Reading an antibody interface with a bacterial polyketide cyclase

The starting design is an antibody Fv that sits across loops and neighbouring helices of its target, a bacterial polyketide cyclase.

Target sequence: MNVVDTLTIDAPRDRIFDTFADLTQWPRILPDTVGVEVLYHDGFNQEFTMTVLRPAGEETVHGFRYLRRPHQLELVQTTPPPIMTYMNGVWDFTTNQDGSTVVTASRVFELRSVEDGGPAGDEAQFAEKLRGLLHHNLTLFKEAIENA

Starting design: VH: EVQLLESGGGLVQPGGSLRLSCAASGFDVDDSDLSWVRQAPGKGLEWVSSIDWLFPETYYADSVKGRFTISRDNSKNTLYLQMNSLRAEDTAVYYCARQRGFGGRNPGNSEVWGQGTTVTVSS VL: QAVLTQPASLSASPGASASLTCTLRSGIGVDIHAVYWYQQKPGSPPQYLLRYKSESNKQQGSGVPSRFSGSKDASANAGILLISGLQSEDEADYYCMIATTNENVFGGGTKLTVL

Predicted complex (target, then binder):
Amino acid sequence: MNVVDTLTIDAPRDRIFDTFADLTQWPRILPDTVGVEVLYHDGFNQEFTMTVLRPAGEETVHGFRYLRRPHQLELVQTTPPPIMTYMNGVWDFTTNQDGSTVVTASRVFELRSVEDGGPAGDEAQFAEKLRGLLHHNLTLFKEAIENA
Amino acid sequence: EVQLLESGGGLVQPGGSLRLSCAASGFDVDDSDLSWVRQAPGKGLEWVSSIDWLFPETYYADSVKGRFTISRDNSKNTLYLQMNSLRAEDTAVYYCARQRGFGGRNPGNSEVWGQGTTVTVSS
Amino acid sequence: QAVLTQPASLSASPGASASLTCTLRSGIGVDIHAVYWYQQKPGSPPQYLLRYKSESNKQQGSGVPSRFSGSKDASANAGILLISGLQSEDEADYYCMIATTNENVFGGGTKLTVL
Repeated sequence: MNVVDTLTIDAPRDRIFDTFADLTQWPRILPDTVGVEVLYHDGFNQEFTMTVLRPAGEETVHGFRYLRRPHQLELVQTTPPPIMTYMNGVWDFTTNQDGSTVVTASRVFELRSVEDGGPAGDEAQFAEKLRGLLHHNLTLFKEAIENA
Repeated sequence: EVQLLESGGGLVQPGGSLRLSCAASGFDVDDSDLSWVRQAPGKGLEWVSSIDWLFPETYYADSVKGRFTISRDNSKNTLYLQMNSLRAEDTAVYYCARQRGFGGRNPGNSEVWGQGTTVTVSS
Repeated sequence: QAVLTQPASLSASPGASASLTCTLRSGIGVDIHAVYWYQQKPGSPPQYLLRYKSESNKQQGSGVPSRFSGSKDASANAGILLISGLQSEDEADYYCMIATTNENVFGGGTKLTVL
């Protein structure tokens, strides 16, 4: 399955990319991200943990990011959410003629069958909710960057 | 205006059942994580149950597991707490809440608490 | 042993500061948890004040005055709510909360009196 969302941010591509690439900014920009730890960073690769709020408790996830400055940032989680067999994310950054930047966020994933612990119910509804979350997160980055 | 309004509290005998309702307005109940929190007379706050907005997951305090069930009905924009096998220690004011910093479609949403509904378990 | 321990009461003078503590049970480290703080006045539902995990990871509740702040005392394994410039309206019950695996846990609460 694949979910994609796109938003234009009125800022230069390099500045937008660098904001997304700086994991230490994420708890400030994303309210339900309560912690980040950068375990490794060499300018091209990142290893990290990120702590997010759950309805009960906090969850810490572990992943890698691959930085192709200034046009692409890739995310690979080492352990996908329990309802999925895998999940990867990509952000693409494309400069417009007027100097603004189109940011495209995507997630590629596969849901487990119900027998294997996957979600009961409509897969299309789940994908649309996830796309809504991507859109909201892009909007928060847009606000943080444009009002900086 | 974003609001939560609890109802369905009352007097019930030990071993009885009661269903609490929490009507939401100004937002959709399936777009946010939602919780029930209770407060016994003269006591502190106790988290009871939560429901996830994105995944089909529900969470319960150990004191209520197997007796209480949280659910929502999107067509009525209402959160429920089904309470079975009620005990005297379940006597409390029950609040429903969308707590700030908890998950949802709009993670920066403001915190909302209802005014509470009173459950009294007495013989 | 309770997961979170708060003193039952605390008194302070108007204009002074109050330091409210929330001590975590041995085996639960304060450094890895965000500590959430709530205010409750008589007859009203609780109100979210703030959360504090670290200086780079904290959040003020909407409309909560900057004289309310969070910190930690790692040697005491405790979260701290600091209220500076105390006003009579700050007289209330204060609860801390942490999220643990698959549950949320509140402290017993502290009644703050402003004399």

Every structure and binding effect described here is computed, not measured. Numbering is sequential along each chain; binder residues are marked VH or VL, and all others belong to the target.

VH Asp33, Ser50, Asp52 and Tyr59 gather around the target's Pro55, while VL CDR3 follows the same stretch to Glu58. VH CDR2 rests on the helix bearing Phe126 and Lys129, and VL Arg51 and Asn57 hydrogen-bond to the backbone of Pro31 and Val34. Each mutant is compared with the current lead, which at first is this design.

1. Problem: VH Asp33 lies against Pro55, while VH Gly103 has no lasting contact. Does VH Asp33Glu with VH Gly103Tyr weaken binding? Solution: Yes, predicted binding falls sharply. No reliable pose emerges, so contacts cannot explain the loss, though either larger side chain may lack room.

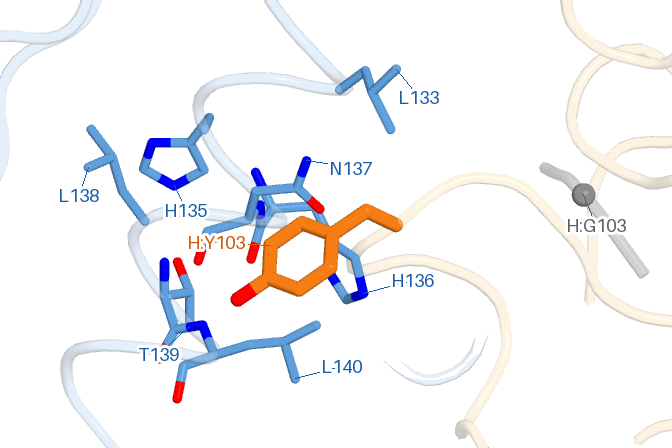
VH Gly103Tyr is laid onto the lead's pose near Leu133 and His136, with the old residue gray, the new one orange and target residues blue. The close-ups each come from a single predicted structure, whose polar contacts are dashed; the text goes by what most predictions agree on, which may be fewer bonds.

2. Problem: VH Trp53 covers Lys129 and Leu133, its backbone bonding to Lys129, and VH Gly104 grazes Leu133. Is the mutant with VH Trp53Glu and Gly104Asn a poorer binder than the current lead? Solution: Yes, it is predicted to be far poorer. It cannot be placed with confidence. Trading a broad ring for a charge could be responsible, as could losing glycine's flexibility.

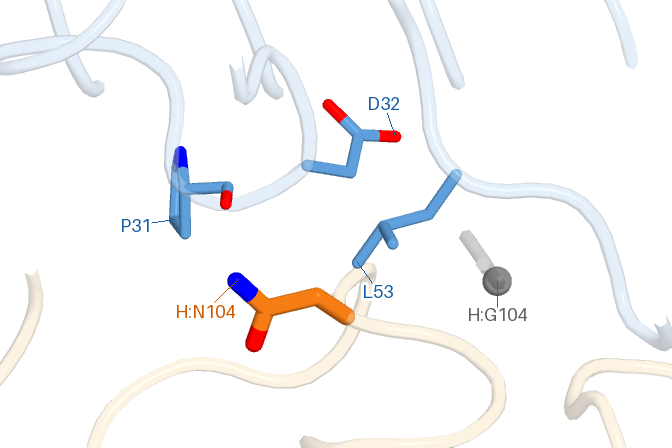
VH Gly104Asn is laid onto the lead's pose beside Pro31, Asp32 and Leu53.

3. Problem: VH Gln99 has no steady partner, and VL Thr100 brushes Ala56, Gly57 and Glu58. Will VH Gln99Trp with VL Thr100Met let the binder engage more strongly? Solution: Yes, more strongly in the prediction, and both edits enter the current lead. The tryptophan lies against Pro55 and hydrogen-bonds to its backbone, while the methionine stays peripheral. VH Phe102 leaves Pro55, and the salt bridge from VH Asp30 to Lys129 opens. Aromatic rings suit proline, so the tryptophan plausibly helps, but it is not tested alone.

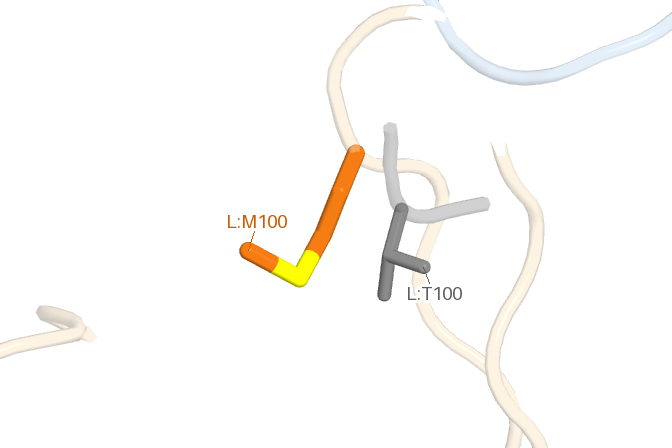
VL Thr100Met is shown with no target residue near enough to draw.

4. Problem: VH Phe102 just reaches Asp32, and VL Glu103 skims Ala56 and Gly57. Does VH Phe102Tyr with VL Glu103Asp weaken binding? Solution: Yes, it is predicted to. The tyrosine makes only glancing contacts, and the aspartate gains a backbone hydrogen bond with Ala56. Salt bridges form to Arg54 and Lys129, but VH Trp99 loses its bond to Pro55. That loss may matter, although the contacts do not clearly explain the result.

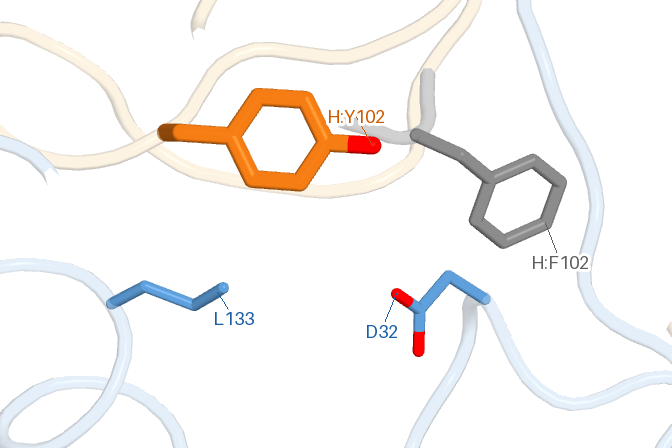
VH Phe102Tyr appears with Asp32 and Leu133, the old binder laid onto the new pose.

5. Problem: VH Ser35 lightly touches Pro55, while VH Ser50 rests on it and bonds to its backbone. Is the mutant with VH Ser35Leu and Ser50Arg a poorer binder? Solution: Yes, far poorer by prediction, with no dependable pose. The pocket around Pro55 probably cannot fit one or both bulkier side chains.

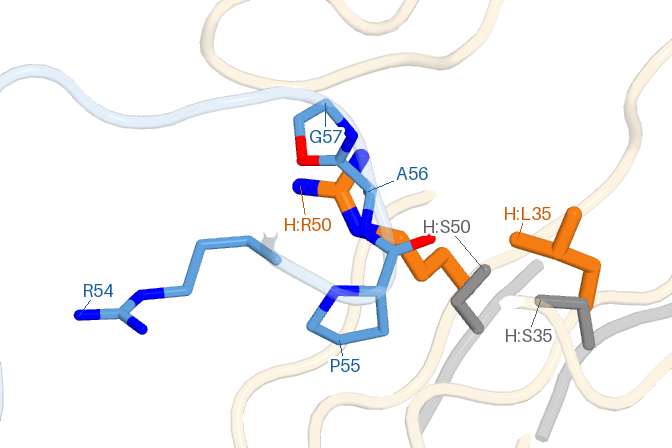
VH Ser50Arg and Ser35Leu are laid onto the lead's pose by Arg54 through Gly57.

6. Problem: VH Asp33 borders Pro55, and VL Ala99 nestles against Gly57 and Glu58. Will VH Asp33Met with VL Ala99Ser let the binder engage more strongly? Solution: No, predicted engagement is much weaker, and the pose is uncertain. Methionine may crowd the proline, or serine may bury a hydroxyl without a partner.

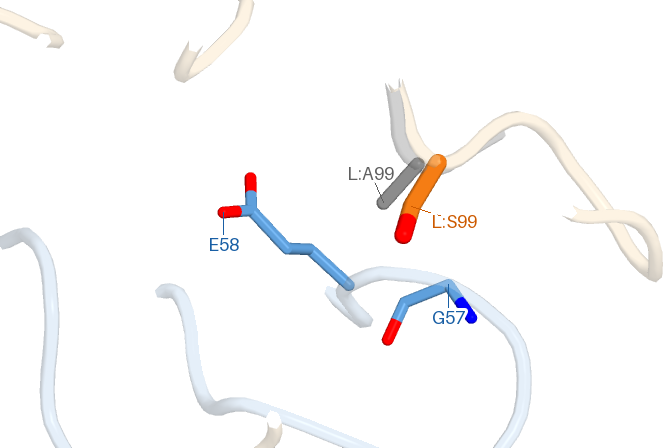
VL Ala99Ser is laid onto the lead's pose next to Gly57 and Glu58.

7. Problem: VH Asp52 sits against Pro55, and VL His33 makes no consistent contact. Does VH Asp52Tyr with VL His33Lys weaken binding? Solution: No, it strengthens predicted binding, and both edits carry forward. The tyrosine covers Arg54 as well as Pro55, and the lysine just reaches Glu58. VH Asp30 regains its salt bridge, though VH Pro56 leaves Ile83. A wider aromatic surface and a positive charge near glutamate could each contribute.

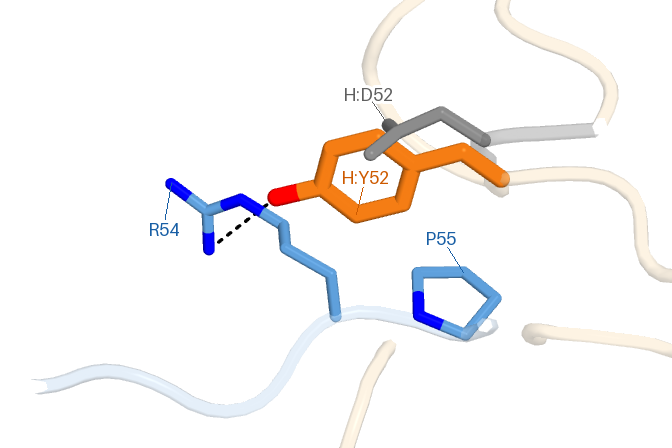
VH Asp52Tyr is shown with Arg54 and Pro55.

8. Problem: VH Phe55 meets Pro81, Ile83, Met84 and Phe126, while VH Pro107 meets His136, Thr139 and Leu140. Is the mutant with VH Phe55Ser and Pro107Ala a poorer binder? Solution: Yes, it is expected to be poorer. The serine keeps only Ile83, and the alanine scarcely reaches His136. Both edits give up nonpolar surface against largely hydrophobic patches, a likely cause of the decline.

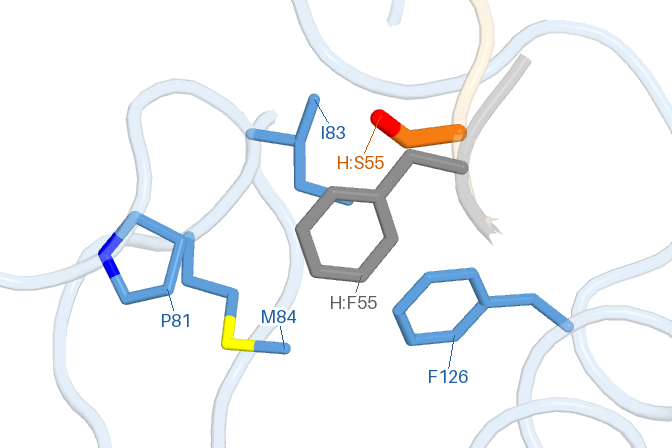
VH Phe55Ser is shown among Pro81, Ile83, Met84 and Phe126.

9. Problem: VH Asp33 still flanks Pro55, and VL Ala34 grazes Glu58. Will VH Asp33Met with VL Ala34Glu let the binder engage more strongly? Solution: No, far less strongly as modelled, with no trustworthy pose. Glu58 might repel the new glutamate. Every mutant that lengthens VH Asp33 fares badly, which suggests a tight fit there, but each carries a second edit.

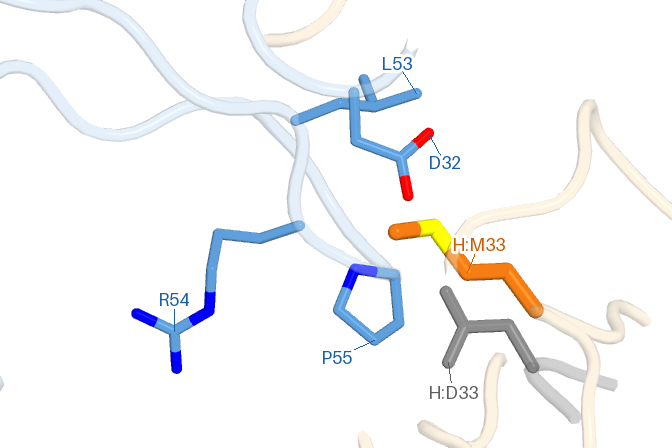
VH Asp33Met is shown with Asp32, Leu53, Arg54 and Pro55.

10. Problem: VL Ala34 is in faint contact with Glu58, as VL Met100 is with Gly57 and Glu58. Does VL Ala34Val with VL Met100Thr weaken binding? Solution: No, it greatly strengthens predicted binding, and this mutant becomes the current lead. The valine settles against the target's Val34 and Leu53, and the restored threonine pairs its backbone with that of Glu58. VL Ser56 also reaches Arg28. A hydrophobic patch would explain why valine fits where glutamate may not, while threonine favors the extended backbone that strand pairing needs. Their contributions cannot be separated.

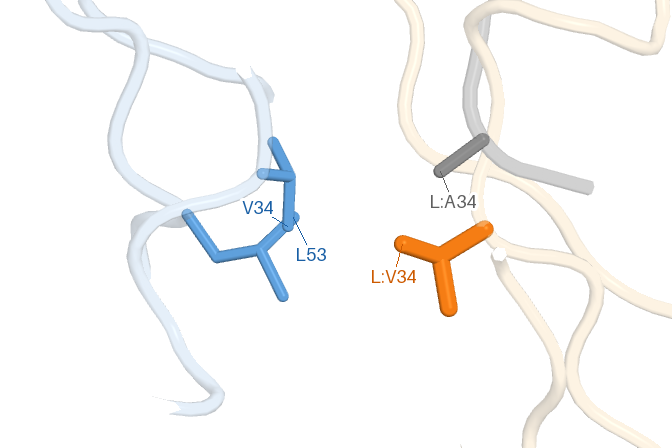
VL Ala34Val is shown with the target's Val34 and Leu53.

11. Problem: VH Asp30 hydrogen-bonds to Gln125 and forms a salt bridge with Lys129, while VL Asn57 bonds to the backbone of Pro27, Pro31 and Thr33. Is the mutant with VH Asp30Tyr and VL Asn57Gln a poorer binder? Solution: Yes, it is computed to be much poorer. The tyrosine leans on Gln125 and Lys129 but offers no charge, and the glutamine bonds only to Pro27. VL Arg51 also loses its salt bridge to Asp32. The new packing apparently cannot replace these polar contacts.

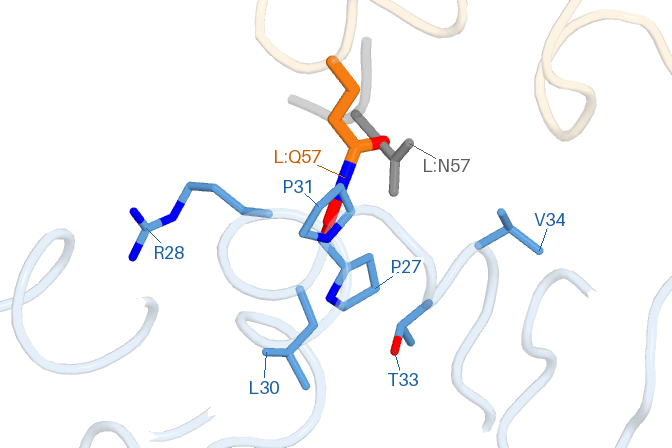
VL Asn57Gln is shown near Pro27, Pro31 and Thr33.

12. Problem: VH Arg105 brushes Gln125 and Lys129, and VL Asn57 holds the backbone around Pro31. Will VH Arg105Gln with VL Asn57Lys let the binder engage more strongly? Solution: No, predicted engagement drops steeply. The glutamine remains marginal, and the lysine keeps the backbone bonds and adds Leu30. However, VL Val34 leaves Leu53, VL Ser56 leaves Arg28, and the bridge to Asp32 breaks again. As with glutamine, a longer side chain at VL position 57 may push its neighbours off the target.

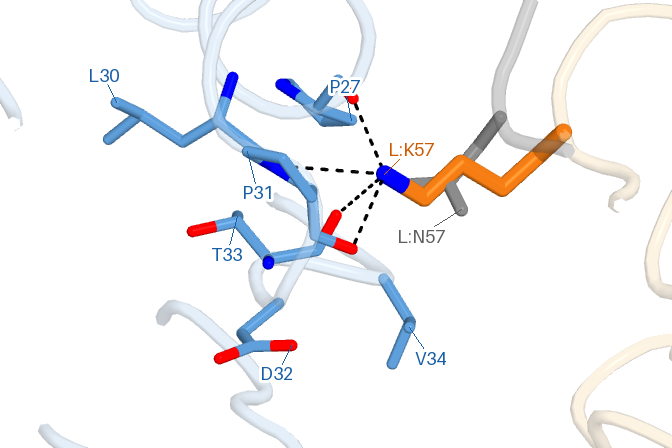
VL Asn57Lys is shown near the target's Pro27 and Leu30 through Val34.

13. Problem: VH Trp99 and VL Asn104 both hydrogen-bond to the Pro55 backbone, resting on Pro55 and Ala56 respectively. Does VH Trp99Phe with VL Asn104Phe weaken binding? Solution: Yes, severely in the prediction. VH Phe99 has no stable contact, VL Phe104 spreads over Leu53 and Pro55 through Gly57, and the pose shifts. Neither new ring can donate a hydrogen bond, which probably loosens the loop's alignment.

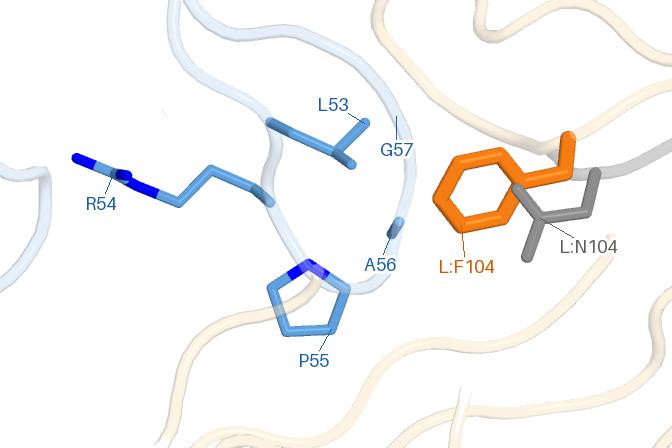
VL Asn104Phe is shown with Leu53 through Gly57.

14. Problem: VH Arg100 lies along Leu53 and bonds to the Arg54 backbone, while VL Asn102 skims Ala56 and Gly57. Is the mutant with VH Arg100Gly and VL Asn102Gly a poorer binder? Solution: Yes, it is modelled as poorer. VH Gly100 loses the arginine's contacts, whereas VL Gly102 keeps the same light touch. The missing side chain may be the cause, along with floppier loops.

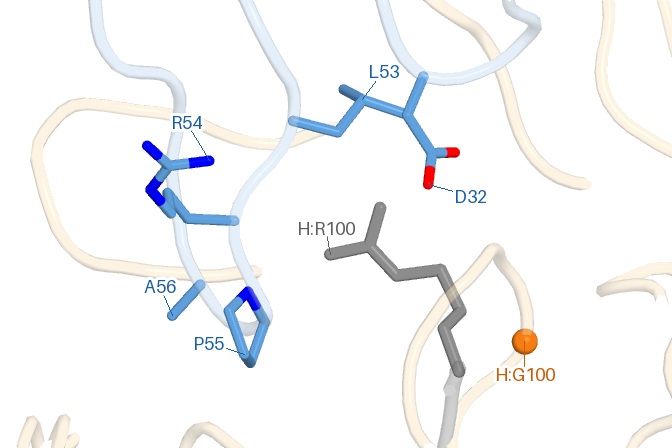
VH Arg100Gly is shown with Asp32 and Leu53 through Ala56.

15. Problem: VH Ser50 abuts Pro55, and VL Asn104 bonds to that proline's backbone and touches Ala56. Will VH Ser50Thr with VL Asn104Gly let the binder engage more strongly? Solution: No, far less strongly by prediction, and no convincing pose is found. Threonine's extra methyl may crowd the pocket, while glycine, like phenylalanine before it, removes the amide that holds the loop.

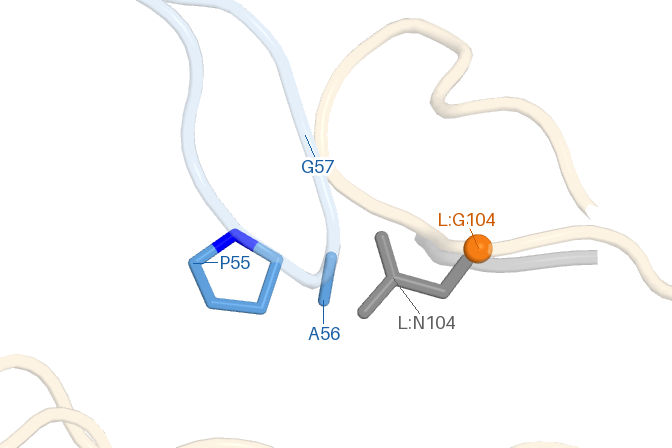
VL Asn104Gly is laid onto the lead's pose beside Pro55, Ala56 and Gly57.

The best design is mutant 10, which has a confidently modelled interface and is predicted to bind far better than the start. It carries VH Asp52Tyr, VH Gln99Trp, VL His33Lys and VL Ala34Val.

Final design: VH: EVQLLESGGGLVQPGGSLRLSCAASGFDVDDSDLSWVRQAPGKGLEWVSSIYWLFPETYYADSVKGRFTISRDNSKNTLYLQMNSLRAEDTAVYYCARWRGFGGRNPGNSEVWGQGTTVTVSS VL: QAVLTQPASLSASPGASASLTCTLRSGIGVDIKVVYWYQQKPGSPPQYLLRYKSESNKQQGSGVPSRFSGSKDASANAGILLISGLQSEDEADYYCMIATTNENVFGGGTKLTVL

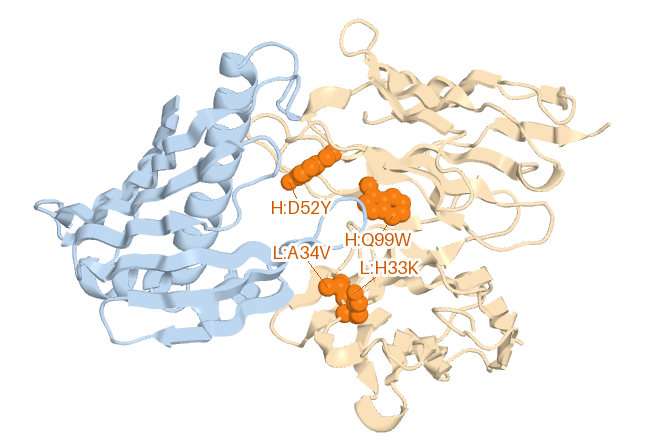
The final complex shows the target in pale blue and the binder in pale orange, with side chains that differ from the start as orange spheres.

What does this target want from a binder? Because the edits come in pairs, each preference is an inference. The predictions favor enclosing Pro55 with aromatic rings at VH 52 and 99, short side chains at VH 33, 35 and 50, and backbone hydrogen bonds from VH Trp99, VH Arg100 and VL Asn104. They favor large hydrophobic groups at VH 53 and 55 against Lys129, Ile83 and Phe126, and a compact one at VL 34 against Leu53. VL Thr100 and Asn57 suit the exposed backbone at Glu58 and around Pro31, while VH Asp30, VL Lys33 and VL Arg51 complement the charges of Lys129, Glu58 and Asp32. The predictions disfavor crowding the proline pocket, removing its hydrogen-bond donors, shrinking the hydrophobic contacts and lengthening VL Asn57.